Ranked variants of a nanobody against a DoxX family protein

A helical protein surface poses a problem of fit: its backbone hydrogen bonds are largely satisfied internally, so a binder must recognize it mainly through its side chains. The target here was a DoxX family protein, and the binder was a 125-residue nanobody. All structures and effects described are computational predictions, and none was checked by experiment.

Target sequence: MFNYMNNLYIAKEMYNAGKGKLQGNEDLAKLFDEFGYSEEMMKVVGGVETAGAVLLALSIFSKKFNQAGALLVEGVMLGAIYSHLKAGHGYDATKNARNILALNTTSLLTSFKKDK

Starting nanobody: EVQLVESGGGLVQPGGSLRLSCAASGFTFSDYPMSWVRQAPGKGLEWVATIFDIFDLKYYVDSVKGRFTISRDNAKKSLYLQMNSLRAEDTAVYYCARIDPDLENAFDAEKYEHRGQGTLVTVSS

Predicted structure:
Amino acid sequence: MFNYMNNLYIAKEMYNAGKGKLQGNEDLAKLFDEFGYSEEMMKVVGGVETAGAVLLALSIFSKKFNQAGALLVEGVMLGAIYSHLKAGHGYDATKNARNILALNTTSLLTSFKKDK
Amino acid sequence: EVQLVESGGGLVQPGGSLRLSCAASGFTFSDYPMSWVRQAPGKGLEWVATIFDIFDLKYYVDSVKGRFTISRDNAKKSLYLQMNSLRAEDTAVYYCARIDPDLENAFDAEKYEHRGQGTLVTVSS
């Protein structure tokens, strides 16, 4: 119950984030340029976010989907936090990624616990 | 108030086709994954298929793969199940159901809190 509710929230956030990157949103392209990444890298990140969203949505069927999706989201959120800090955007710029990372880390750890 | 109204059931011969419809109201239809579940005579509820609110991602119980297609029309707030190559074992009351965020397992069909009244599908010679 708790994990699926959080997983669905994370999935919707990752879907929205990935959709913008895959569609080539100009503001996001400028942000990735500030990070030192190409537009091709932005679309790869969008694909990973989209894949993570799909897997987390499917987690209601299997913990394997939870594990795979949460691993993808964990990596992307850590990367986002690092990129904002390296680019000098400040700690406040990482708030959304930090919030999702916290929920996602809980989901990831719980997905490896044996159910009754 | 969440309302789900199924229609399109009936009597059909083995190998036949039916299309079930579900009209949804009382909630933002496009925000929720939706399922079809069924109950054969004298049996418990069985999960049949789910369509998600993201990607139109679709998942089916193995016994209906390749024969049934779930779909949705968010503008009409409607859920559909196209059933082809029907078999006697598909005979059941079919229910439209909304997946709520607190549902832990989509296969646990008794835990779907928002289901319609059902529509009867009878597959018989």

Residues are numbered sequentially along each chain, not by an antibody scheme. Each step mutated the template, meaning the best design up to that point, and was compared with it.

Step 1 made D102W in the binder's CDR3 loop, where the aspartate had no lasting contact with the target. The predicted hold on the target was far looser. The variant had no reliable binding pose, so contacts could not explain the loss; the aspartate may have supported the shape of the loop.

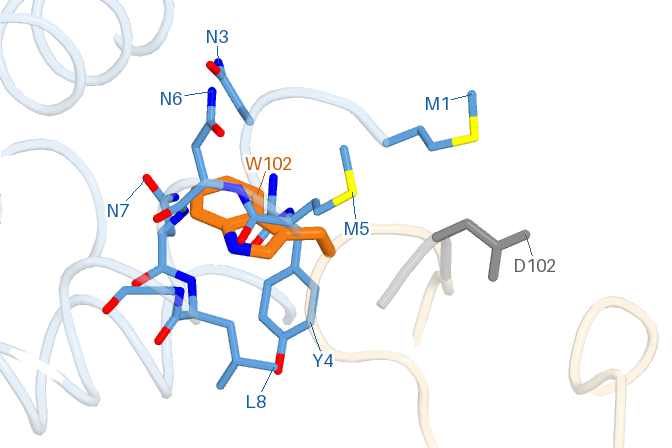
D102W overlaid on the template's pose, with the old side chain gray, the new one orange and target residues, including N3, Y4 and M5, blue. The close-ups each come from a single predicted structure, whose polar contacts are dashed; only those that persist from model to model count as bonds in the text.

Step 2 made L103W, replacing a CDR3 leucine that rested against target I60. The variant was classed as strongly affinity-lowering in the prediction. It could not be placed with confidence, possibly because the indole ring needed more room than the leucine had occupied.

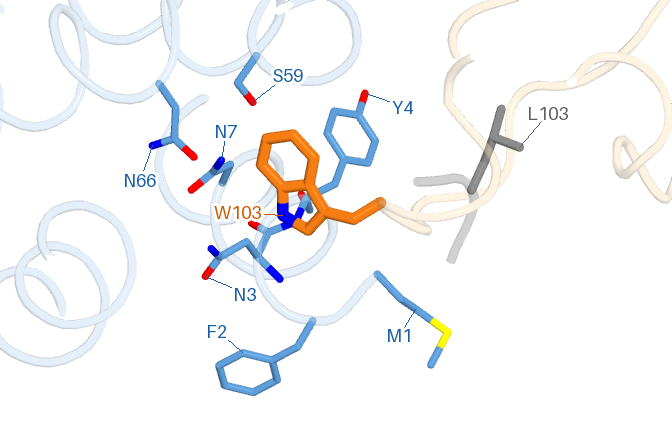
L103W overlaid on the template's pose, with target F2, Y4, S59 and N66.

Step 3 made F52I in CDR2, where the phenylalanine lay against target A57, L58 and F61. The variant gained predicted affinity and became the template. I52 only grazed target Y4, L8, A57, I60 and F61. Binder I54 gained contact with target A11, while binder D53 lost its salt bridge to target K12 and binder L57 parted from target V54. These contacts did not readily explain the gain, although a smaller side chain may have let the loop settle more comfortably.

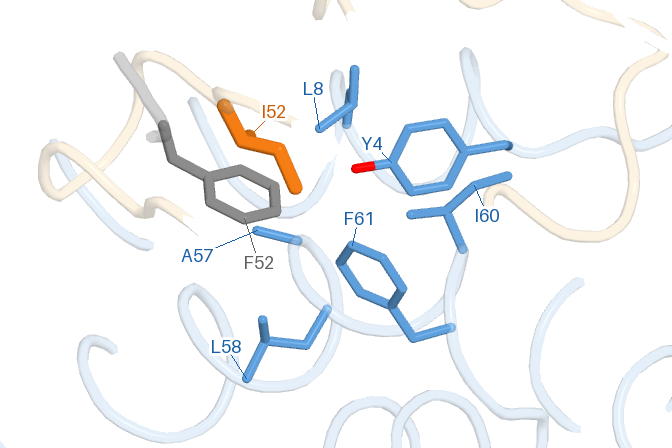
F52I with target Y4, L8, A57, L58, I60 and F61.

Step 4 combined P33E+Y59F. In the template, P33 of CDR1 touched target M5 and L8, and Y59 of CDR2 touched target L58 and F61. Following these mutations, the target was expected to be bound far worse than by the template. No dependable pose emerged. A charge beside nonpolar target residues was a plausible cause, but neither mutation was tested alone.

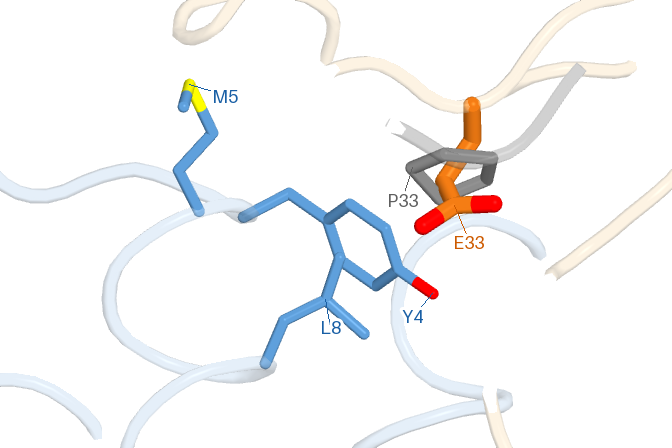
P33E with target Y4, M5 and L8.

Step 5 made Y59M, replacing the same tyrosine beside target L58 and F61. Computed affinity went up, and the mutation was carried forward. M59 kept both partners, suggesting that a flexible, nonpolar chain fitted them better than a rigid phenol ring.

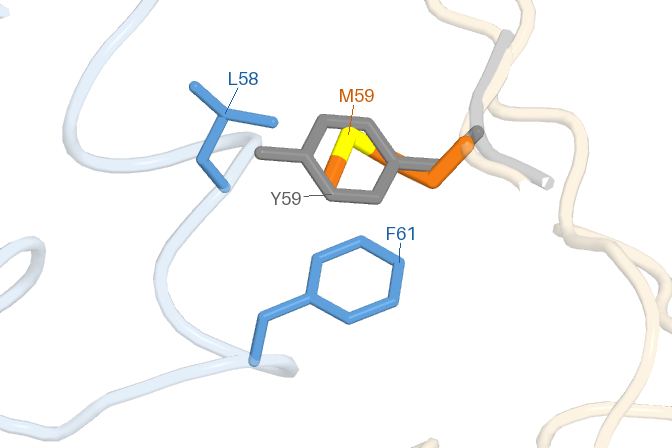
Y59M with target L58 and F61.

Step 6 made I52V, shortening an isoleucine that now sat against target A57. The modelled hold on the target was looser. V52 merely brushed target Y4, L8 and A57. Binder I54 lost target Y15, binder F55 traded target T50 for A57, and binder P33 gained target M5. Together with step 3, this suggested a narrow size preference, with phenylalanine too large and valine too small.

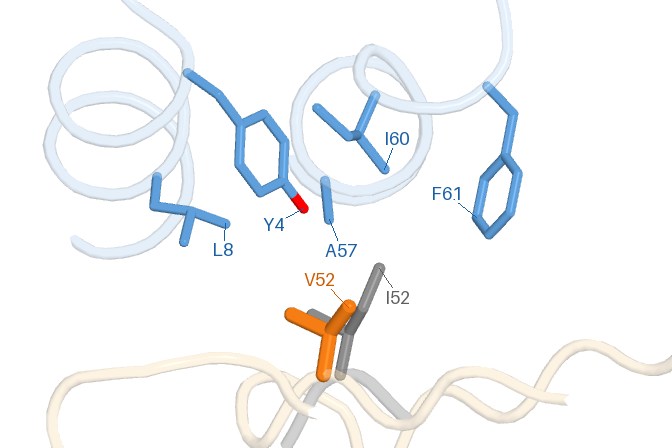
I52V with target Y4, L8, A57, I60 and F61.

Step 7 combined F55P+F107R. F55 of CDR2 had covered target Y15, T50, A53 and V54, and F107 of CDR3 had leaned on target F61. The variant gained predicted affinity, and both mutations entered the template. P55 met target Y15, V54 and A57, while R107 stayed against target F61. Proline may have stiffened CDR2, and arginine can lie along an aromatic face, but their contributions could not be separated.

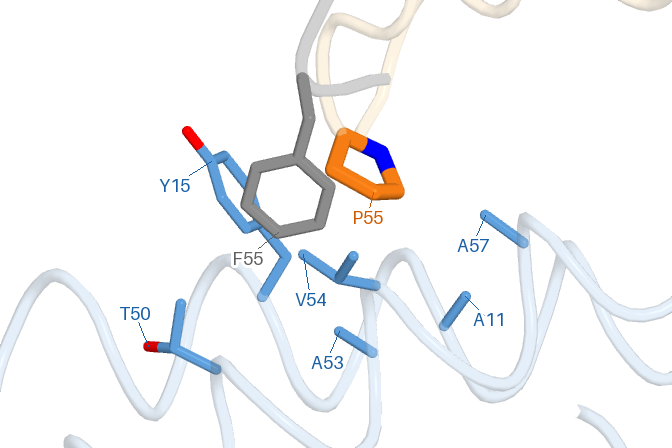
F55P with target Y15, T50, A53, V54 and A57.

Step 8 made P101D in CDR3, where the proline touched target N3 and M5. The prediction marked this variant as strongly affinity-lowering. No reliable pose was found. Aspartate probably freed a backbone that proline had restrained, and its charge would be costly to bury beside a methionine.

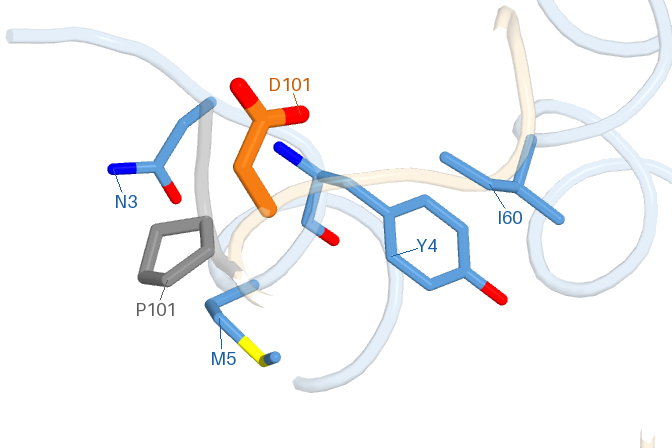
P101D overlaid on the template's pose, with target N3, Y4, M5 and I60.

Step 9 made P101W at the same contact with target N3 and M5. After this mutation, the target was expected to be bound far worse than by the template. The binding geometry was again uncertain. Hydrophobicity alone apparently did not suffice, and tryptophan may have been too bulky.

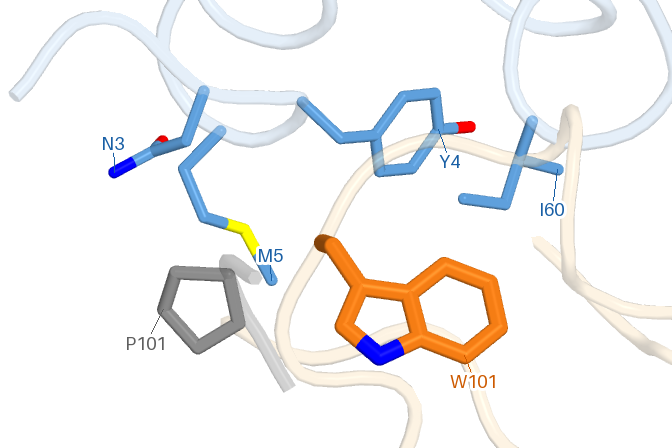
P101W overlaid on the template's pose, with target N3, Y4, M5 and I60.

Step 10 made A106I. This CDR3 alanine nestled against target I60 and F61, and its backbone formed a hydrogen bond with that of I60. Computed affinity went sharply down. The variant had no well-defined pose, perhaps because a branched side chain prevented the close approach that the backbone bond required.

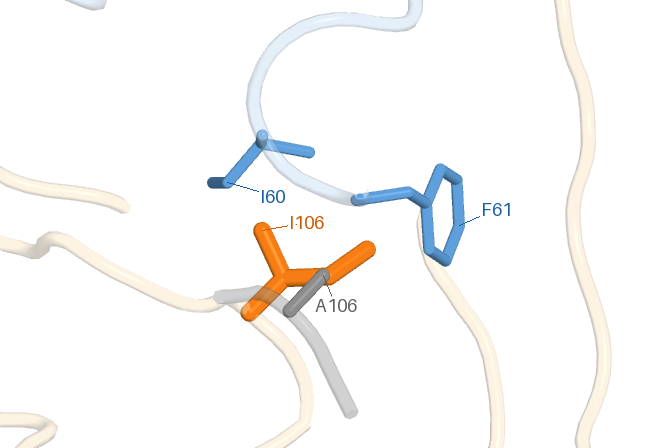
A106I with target I60 and F61.

Step 11 combined I54L+N105Y. I54 of CDR2 lay against target K12 and Y15, whereas N105 of CDR3 only skimmed target I60 and F61. The predicted hold was neither appreciably tighter nor looser, and the template was retained. L54 kept the same partners, and Y105 formed a hydrogen bond to target D115. Such a bond may add little when it merely replaces bonds to water, although the two mutations could also have offset each other.

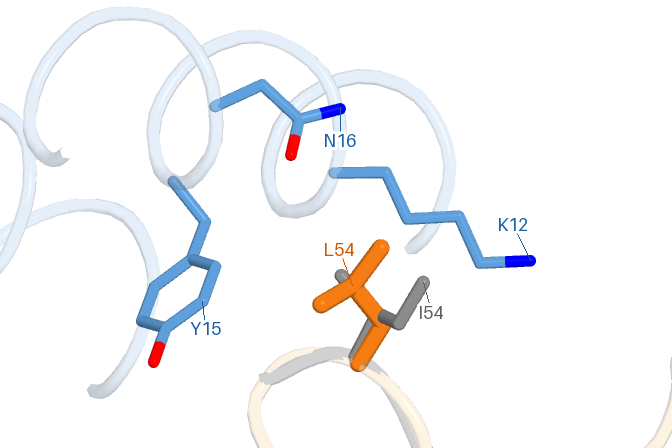
I54L with target K12, Y15 and N16.

Step 12 combined I54V+M59Y, changing the isoleucine beside target K12 and Y15 and the methionine beside target L58 and F61. The variant was predicted to be affinity-lowering. Both new residues kept those partners. In addition, binder P33 reached target M5, binder E104 reached target F2, and binder P101 formed a backbone hydrogen bond with target Y4, so the contacts did not account for the decline. It was consistent with the preference for methionine in step 5, but the valine may also have contributed.

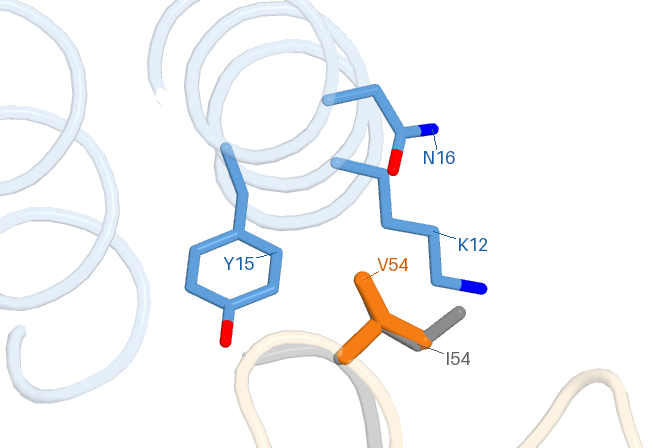
I54V with target K12, Y15 and N16.

Step 13 made P101T, again replacing the proline next to target N3 and M5. The variant lost predicted affinity by a wide margin. T101 made only glancing contact with target F2 and D115, and binder I54 lost target Y15. Binder E104 was no longer close to the like-charged target D115, but any relief was evidently outweighed. A small polar residue seemed unable to keep the loop seated on target M5.

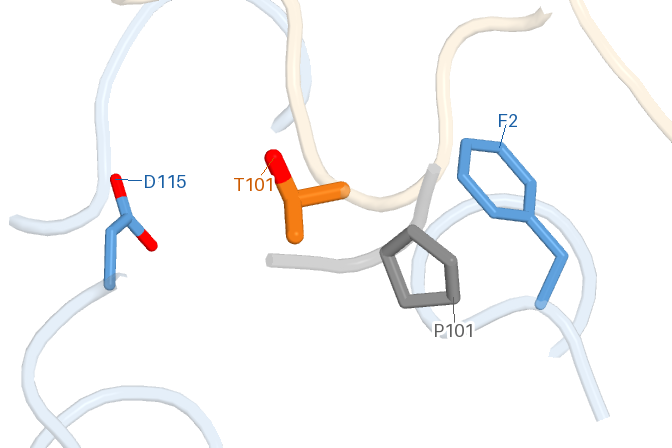
P101T with target F2 and D115, the template overlaid on the variant's pose.

Step 14 combined I54Q+E104K. Binder I54 touched target K12 and Y15, and E104 of CDR3 sat near the negative charge of target D115. With both mutations, the target was expected to be bound far worse than by the template. No trustworthy pose remained to show whether the lysine paired with D115. Glutamine may have spoiled a nonpolar contact, or the charge reversal may have disturbed CDR3.

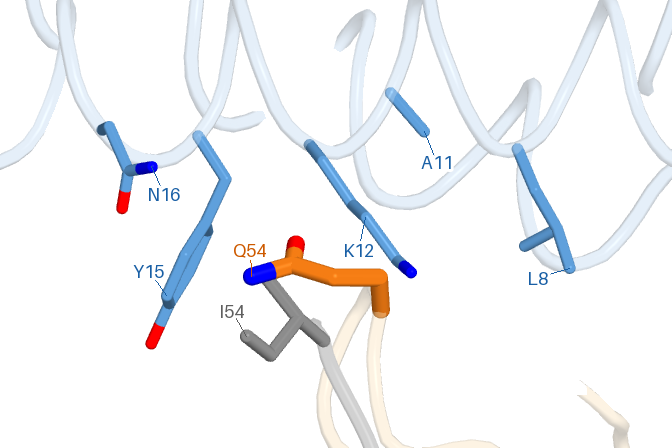
I54Q overlaid on the template's pose, with target L8, A11, K12, Y15 and N16.

Step 15 made P101L, exchanging the proline that contacted target N3 and M5 for leucine. Computed affinity went down, though less steeply than with aspartate, tryptophan or threonine. L101 still touched target M5 but not N3. A medium-sized aliphatic chain probably reproduced some of proline's packing without its backbone restraint.

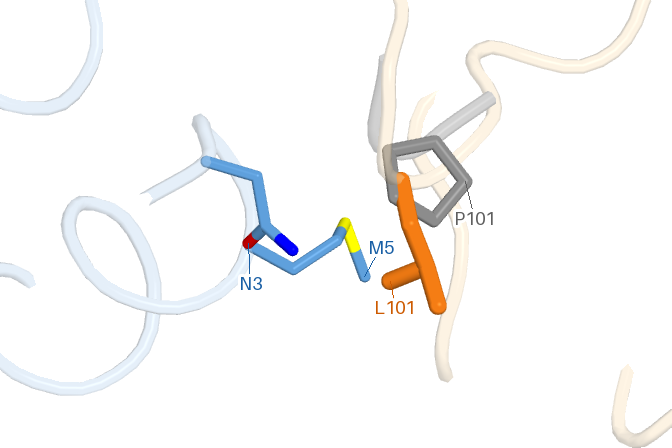
P101L with target N3 and M5.

The best design overall was the template from step 7, carrying F52I+F55P+Y59M+F107R. Its predicted binding was far better than that of the starting nanobody, and its interface was modelled with confidence.

Final nanobody: EVQLVESGGGLVQPGGSLRLSCAASGFTFSDYPMSWVRQAPGKGLEWVATIIDIPDLKMYVDSVKGRFTISRDNAKKSLYLQMNSLRAEDTAVYYCARIDPDLENARDAEKYEHRGQGTLVTVSS

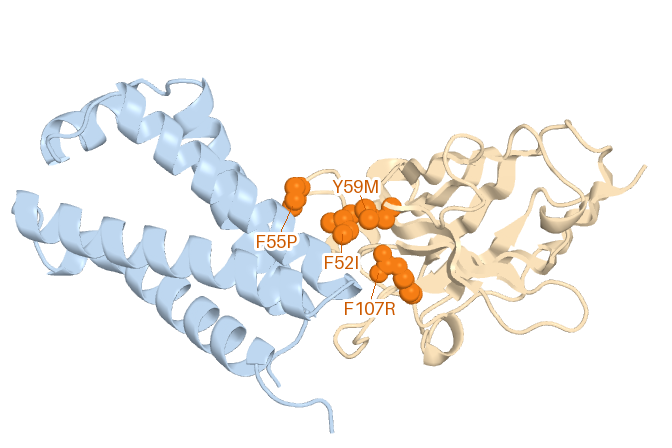
The whole final complex, with the target pale blue, the binder pale orange and the side chains that differ from the start as orange spheres.

Taken together, the predictions favored a closely fitted, largely nonpolar binder surface. Target F61 was its hub, surrounded by binder W47 of the framework, T50 and M59 of CDR2, and A106 and R107 of CDR3. Binder I52, I54, P55 and L57 covered the helical patch formed by target K12, Y15, V54, A57 and L58, while binder Y32, P33, I99 and P101 engaged target N3, Y4, M5 and L8.

On the binder, the predictions favored a mid-sized isoleucine at 52, a flexible methionine at 59, a rigid proline at 101 and a small alanine at 106, with proline at 55 and arginine at 107 supported only as a pair. Isoleucine or leucine appeared to suit 54, although that position was never varied alone. They argued against tryptophan at 101 to 103, a branched side chain at 106 and polar residues at 101 and, less certainly, against charge at 33 or polarity at 54.